A binder for this site on the DNA-binding protein Fis of Buchnera aphidicola subsp. Schizaphis graminum faces a mixed chemical problem. The surface is largely helical, with leucine, methionine and tyrosine side chains set among charged and amide groups, so nonpolar patches must be covered without stranding their polar neighbours.

Target sequence: MSEESMDTGFLVINTKDKQDKTVKKPLRILIKKSLENYFLHLDKSQCVSNLYQLVLSELEQPLLDIIMQHTRGNQTRAASIMGINRSTLRKKLKRYGMN

Starting nanobody (VHH): EVQLVESGGGLVQPGGSLRLSCAASGFDDFLYSSIHWVRRAPGKGEELVARIEILRNSTYYADSVKGRFTISADISKNTAYLQMNSLRVEDTAVYYCAREPPAAGLRYRSTPELHWGQGTLVTVSS

Computed backbone of the complex, before any changes:
């Protein structure tokens, strides 16, 4: 039985435990832990007003980077693979300075 | 066309306060920009006073202003602010805001050219 038959997330990340052993965790679990740490370390006086866009940018930037590499800059193919229209892709690329 | 309009400068006594504003227009990505406040005193070079990476609320302050100045942004108004408290005569300068466009995500790109405002004069004297 392969390791993948035990993992349900398409985005599975290899991490190390305290014994330096590779452990597979779904990306959603790592995102949750990162957010828990973020809130744990907030200054009590800090206002949180852009969290959705902050979290979204952490995913969109590497996704766009990889898809544009995969398509060798072909925006039409990239948009098709991502399941979004080309105008949306161009807006996201401009947003992150990838245009 | 990207435009930055500074306001809020003026004459103030030592120990006083001013709030500078930098109203931005002509682009859709203010949240993903960084805003710099740079000052130029008469006969002196430019000094980076404060910088904010708006999305992450990551700030930088020059040592000369730490604890006295606060940079912030209001995304709904596309405006950045510099709250200047406990002003000193040496804070007298023309203050410019500059917008740094977003850098390429995980890939290196050449540093983008900054977009500059016209500046606003701050004079601290009795």
């Amino acid at each position: 039985m392969s390791e993948e038959s035990m993992d349900t997330g398409f985005l599975v990340i290899n991490t190390k435990d305290k014994q330096d052993k590779t452990v597979k965790k779904p990306l959603r679990i790592l995102i949750k832990k990162s957010l828990e740490n973020y809130f744990l370390h907030l200054d009590k006086s800090q206002c949180v007003s852009n969290l959705y866009q902050l979290v979204l940018s952490e995913l969109e930037q590497p996704l766009l980077d990889i898809i544009m590499q995969h398509t060798r800059g072909n925006q039409t193919r990239a948009a098709s693979i991502m399941g979004i229209n080309r105008s949306t892709l161009r807006k996201k690329l401009k947003r992150y300075g990838m245009n | 066309e990207v435009q930055l309009v500074e306001s809020g400068g003026g004459l103030v006594q030592p120990g006083g306060s001013l709030r500078l504003s930098c109203a931005a227009s002509g682009f859709d990505d203010f949240l993903y920009s960084s805003i710099h406040w740079v000052r130029r005193a008469p006969g002196k070079g430019e000094e980076l006073v404060a910088r904010i990476e708006i999305l992450r609320n990551s700030t930088y302050y020059a040592d000369s202003v730490k604890g006295r100045f606060t940079i912030s942004a209001d995304i709904s108004k596309n405006t950045a602010y510099l709250q200047m408290n406990s002003l000193r005569v040496e804070d007298t300068a023309v203050y410019y805001c500059a917008r740094e466009p977003p850098a390429a995500g995980l890939r290196y790109r050449s540093t983008p050219e900054l977009h500059w405002g016209q500046g606003t004069l701050v004079t601290v004297s009795s």

All structures and outcomes here are computed, with each verdict resting on a predicted interface and none on an experiment. Numbering is sequential along each chain and follows no antibody scheme. Each variant is made from the best design so far, and substitutions are carried forward only where stated.

## Variant 1: G105->L

Binder G105, in CDR3, grazes target Y96 and M98. Predicted binding after G105->L remains comparable. The leucine packs against target D65 and M98, and neighbouring residues gain contacts as the pose shifts, apparently without net benefit.

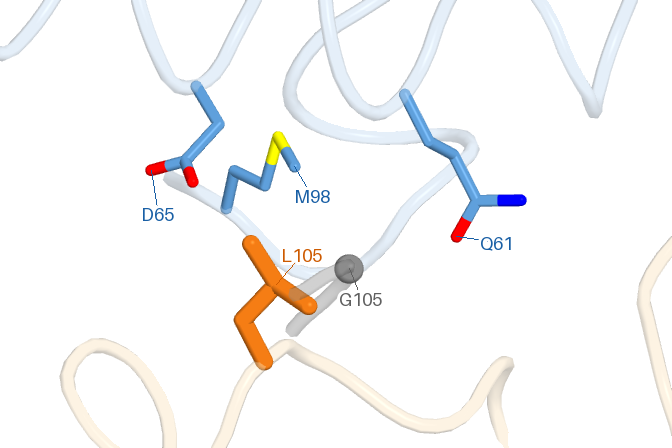
G105->L near target Q61, D65 and M98, with the old side chain gray, the new one orange and target residues blue. Throughout, dashed lines are the polar contacts of just the one model drawn; some don't hold up in repeat predictions, and the text doesn't count them.

## Variant 2: R109->I

In CDR3, R109 has only marginal contact with target M98 and N99. The R109->I variant is predicted to keep its affinity. Isoleucine just reaches target G97, suggesting that this peripheral position needs no positive charge.

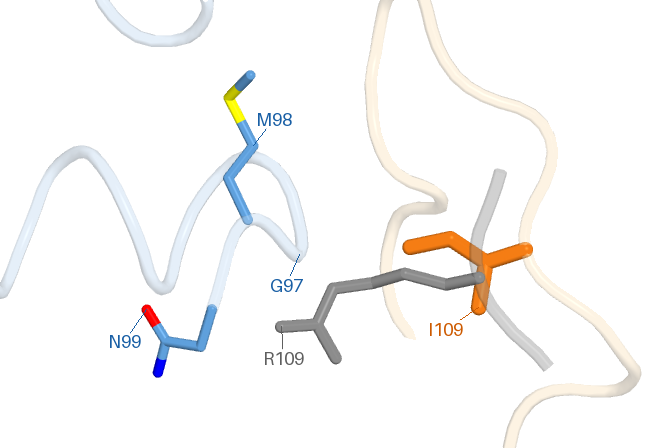
R109->I with target G97, M98 and N99.

## Variant 3: R56->H

In CDR2, R56 lies against target L54 and forms a salt bridge with target E58. Set against the best design so far, the R56->H variant shows inferior computed binding. No reliable pose emerges, so the cause is uncertain, although the shorter, polar histidine may cover the target leucine poorly.

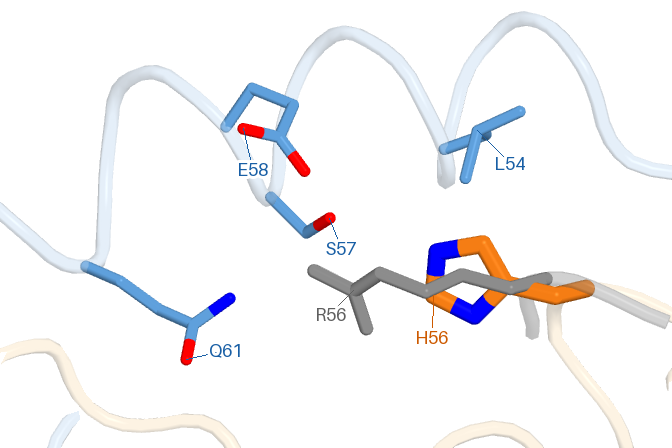
R56->H with target L54, S57, E58 and Q61.

## Variant 4: L55->I

Binder L55, in CDR2, rests on target Q53 and L54. Modelled binding after L55->I is little changed. In a shifted pose, isoleucine keeps both partners and its backbone hydrogen-bonds to target N50. A similar aliphatic side chain probably does the same job.

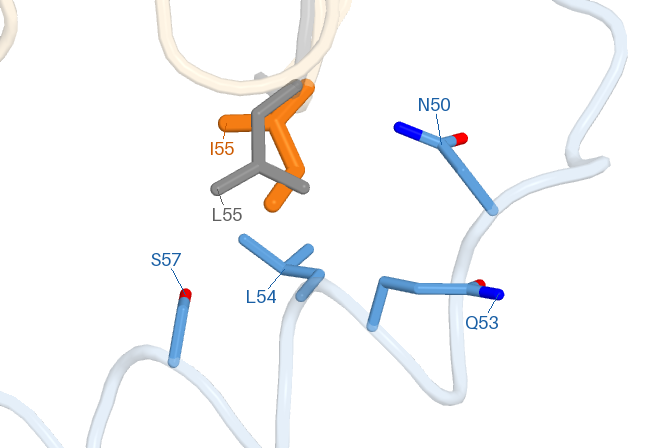
L55->I with target N50, Q53, L54 and S57.

## Variant 5: Y32->Q, L55->S, P102->W

Y32 in CDR1 and P102 in CDR3 both contact target R95 and Y96, while binder L55 meets target Q53 and L54. The triple variant is predicted to lose much affinity, and it cannot be placed with confidence. Two nonpolar surfaces become polar and a compact residue becomes bulky, any of which could disrupt packing.

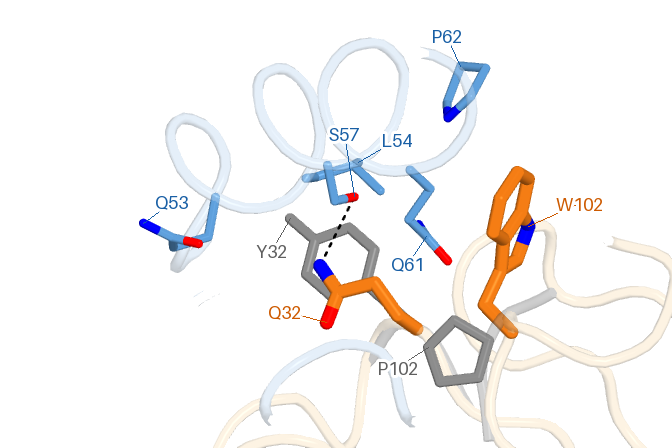
Y32->Q and P102->W with target Q53, L54, S57, Q61 and P62, the old binder overlaid on the new pose.

## Variant 6: R109->T

Binder R109 brushes target M98 and N99. Compared with the best design so far, the R109->T variant has weaker predicted binding. Threonine makes no lasting target contact, while backbone hydrogen bonds appear elsewhere in CDR3. These contacts do not explain the loss.

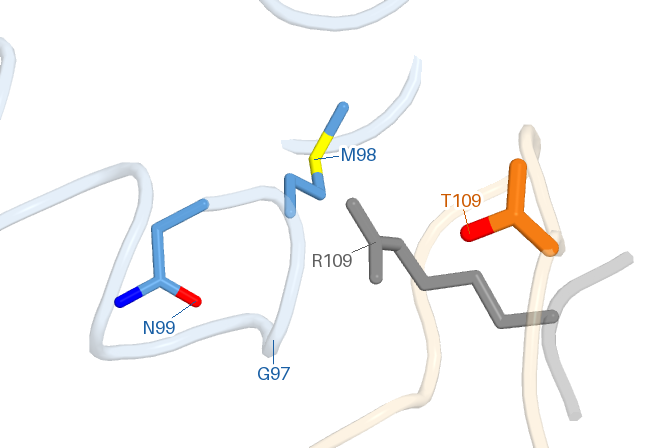
R109->T with target G97, M98 and N99.

## Variant 7: L55->S, P102->M, R107->N

Binder L55 covers target Q53 and L54, binder P102 meets target R95 and Y96, and R107 in CDR3 grazes target Q69. Computed binding after these substitutions deteriorates sharply, leaving no trustworthy pose. L55->S is shared with variant 5, making lost aliphatic packing a plausible cause, although neither variant isolates it.

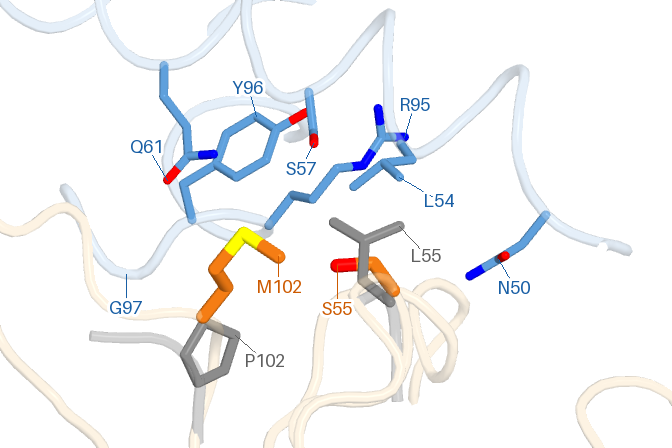
P102->M and L55->S with target residues including L54, Q61, R95 and Y96.

## Variant 8: P102->I

Binder P102 sits against target R95 and Y96. The P102->I variant gains greatly in predicted affinity, and the substitution is carried forward. Isoleucine itself only skims target Q61 and Y96, but binder P101 now packs against target G97, and binder L106 against target Q61 and D65. Replacing the backbone-constraining proline with isoleucine may let CDR3 settle more favorably.

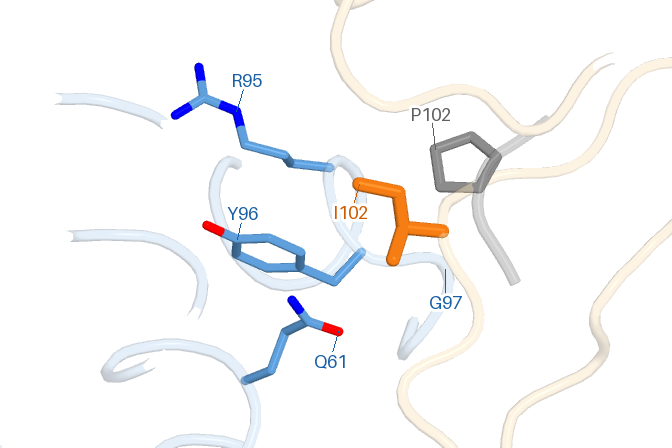
P102->I with target Q61, R95, Y96 and G97.

## Variant 9: D29->I, L31->Y, P101->S

In CDR1, D29 forms a salt bridge with target R95, and L31 contacts target N50 and Q53; P101 in CDR3 rests on target G97. Against the best design so far, this variant's modelled binding is far inferior. Binder I29 and S101 hold no steady contacts, while the new tyrosine meets target Q53 and R95. The pose shifts and binder Y32 loses its packing. Disruption of CDR1 is a likely contributor, but individual effects cannot be separated.

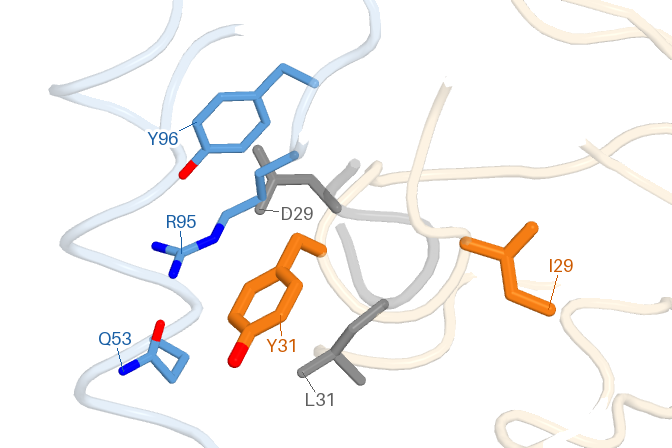
L31->Y and D29->I with target Q53, R95 and Y96, the old binder overlaid on the new pose.

## Variant 10: L106->V

In CDR3, L106 spans target Q61, D65 and M98. Predicted binding after L106->V stays comparable. The shorter valine retains only target M98, and new hydrogen bonds elsewhere may compensate.

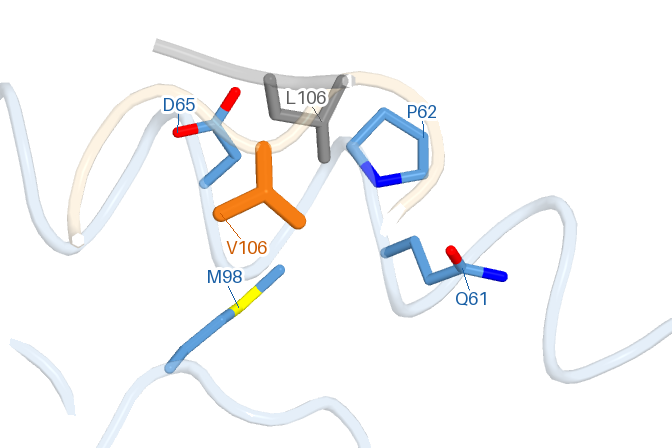
L106->V with target Q61, P62, D65 and M98.

## Variant 11: A104->S, R107->G, T111->R

In CDR3, A104 and T111 lightly touch target Q61 and G97, respectively. Binder R107 hydrogen-bonds to target Q69 and, through its backbone, to target D65. The variant gains slightly in predicted affinity, and all three substitutions are carried forward. The new residues make faint contacts at most, but binder Y108 acquires a hydrogen bond to the backbone of target G73. The loop may be readjusting, though no single substitution can be credited.

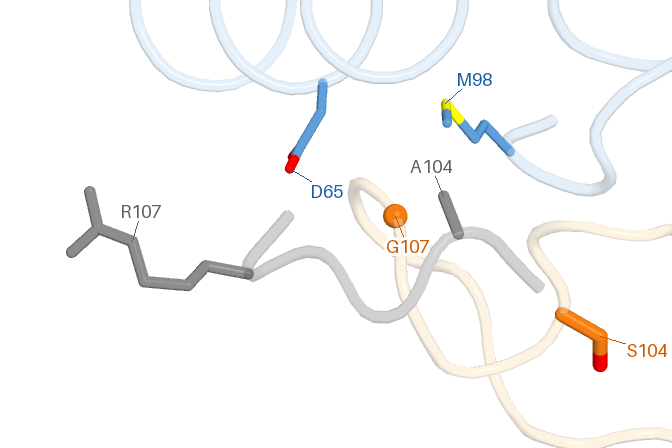
R107->G and A104->S with target D65 and M98, the old binder overlaid on the new pose.

## Variant 12: I102->Y, A103->G, S104->A

Binder I102 now packs against target Q61 and Y96; the latter is also contacted by binder A103 and, faintly, S104. This variant's computed binding is indistinguishable from that of the best design so far. Tyrosine keeps the isoleucine's partners and adds target S57, whereas binder G103 and A104 touch little or nothing. Gains and losses may cancel.

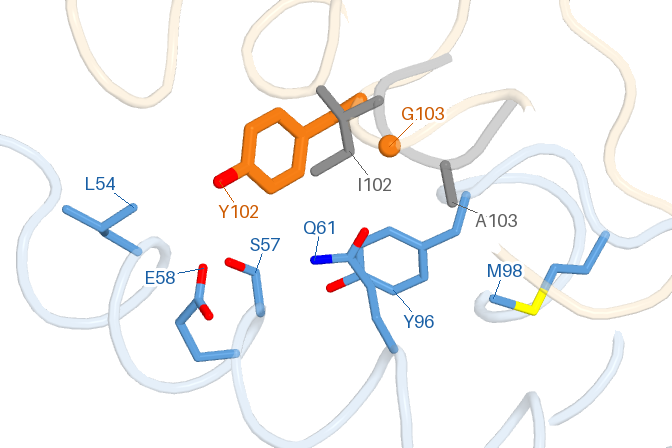
I102->Y and A103->G with target residues including S57, Q61 and Y96.

## Variant 13: L55->V

Binder L55 still lies against target Q53 and L54. Modelled binding after L55->V remains similar. Valine preserves both contacts, suggesting that aliphatic character matters more here than exact size.

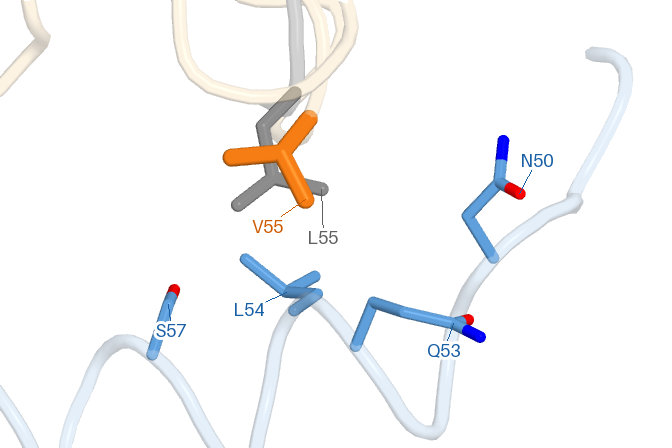
L55->V with target N50, Q53, L54 and S57.

## Variant 14: E53->D, L106->G, R111->K

E53 in CDR2 and R111 in CDR3 have no stable target partner, and binder L106 now only grazes target D65. The variant is expected to keep its affinity. The replacements are equally uninvolved, which probably explains why even removing the leucine side chain is tolerated.

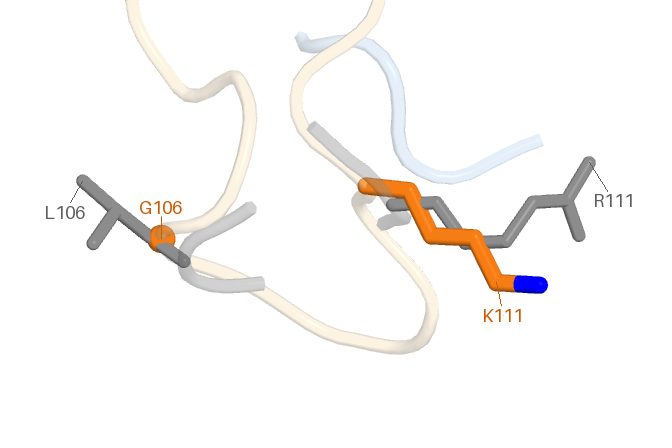
L106->G and R111->K, with no target residue near enough to draw.

## Variant 15: R56->Y

Binder R56 contacts target L54 and pairs with the charge of target E58. Against the best design so far, the R56->Y variant shows slightly superior predicted binding, and it is carried forward. Tyrosine keeps the leucine contact without the salt bridge. Its broad ring may suit that nonpolar surface better than histidine does, and the charge appears dispensable.

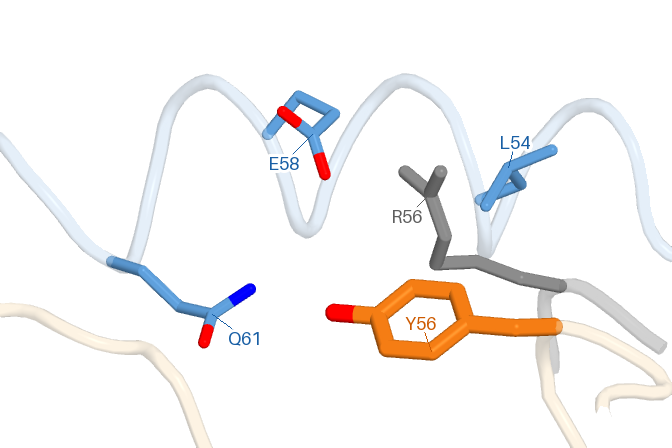
R56->Y with target L54, E58 and Q61.

## Variant 16: Y32->Q

Binder Y32 packs against target Q53, R95 and Y96. Computed binding after Y32->Q deteriorates severely. Glutamine retains only target R95, and binder D29 loses its salt bridge to that residue. The aromatic ring probably both supplies packing surface and positions the arginine for charge pairing.

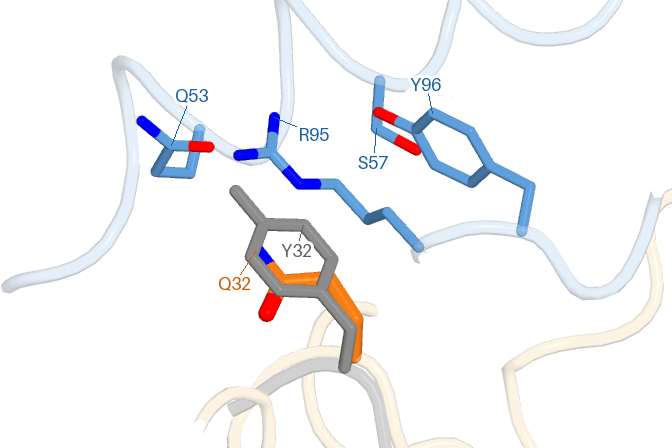
Y32->Q with target Q53, S57, R95 and Y96.

## Variant 17: L31->N

Binder L31 leans on target N50 and Q53. The L31->N variant is predicted to lose affinity. Asparagine scarcely reaches target Q53, suggesting that these amide-bearing residues are better served by nonpolar packing than by another amide.

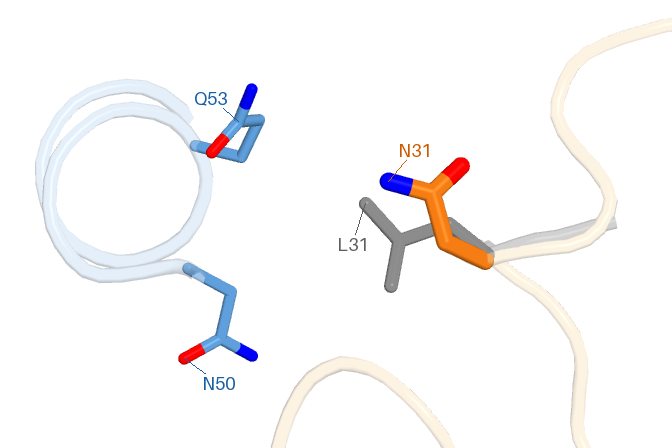
L31->N with target N50 and Q53.

## The final design and the target's preferences

The overall best is variant 15, carrying P102->I, A104->S, R107->G, T111->R and R56->Y. Its predicted binding is far better than that of the starting design, and its interface is modelled with moderate confidence.

Final sequence: EVQLVESGGGLVQPGGSLRLSCAASGFDDFLYSSIHWVRRAPGKGEELVARIEILYNSTYYADSVKGRFTISADISKNTAYLQMNSLRVEDTAVYYCAREPIASGLGYRSRPELHWGQGTLVTVSS

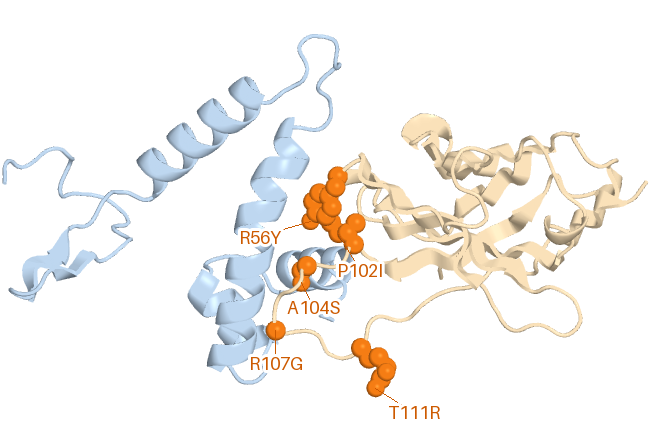
The final complex, with the target pale blue, the binder pale orange and side chains that differ from the start as orange spheres.

The predictions favor a CDR1 with aromatic Y32 against target Q53, R95 and Y96, and nonpolar L31 against target N50 and Q53. Acidic binder D29 complements target R95, although it is never tested alone. In CDR2, they favor leucine, isoleucine or valine at position 55, and tyrosine slightly over arginine at 56, both positions covering target L54.

In CDR3, isoleucine is strongly favored over proline at 102, perhaps through loop shape. The loop's final contacts come from P101, on target Y96 and G97, and from Y108, on target D65, M68 and Q69. Extra bulk at binder 105 or 106 brings no evident benefit. The predictions argue against Y32->Q, L31->N, R56->H and R109->T and, less certainly, against serine at binder position 55.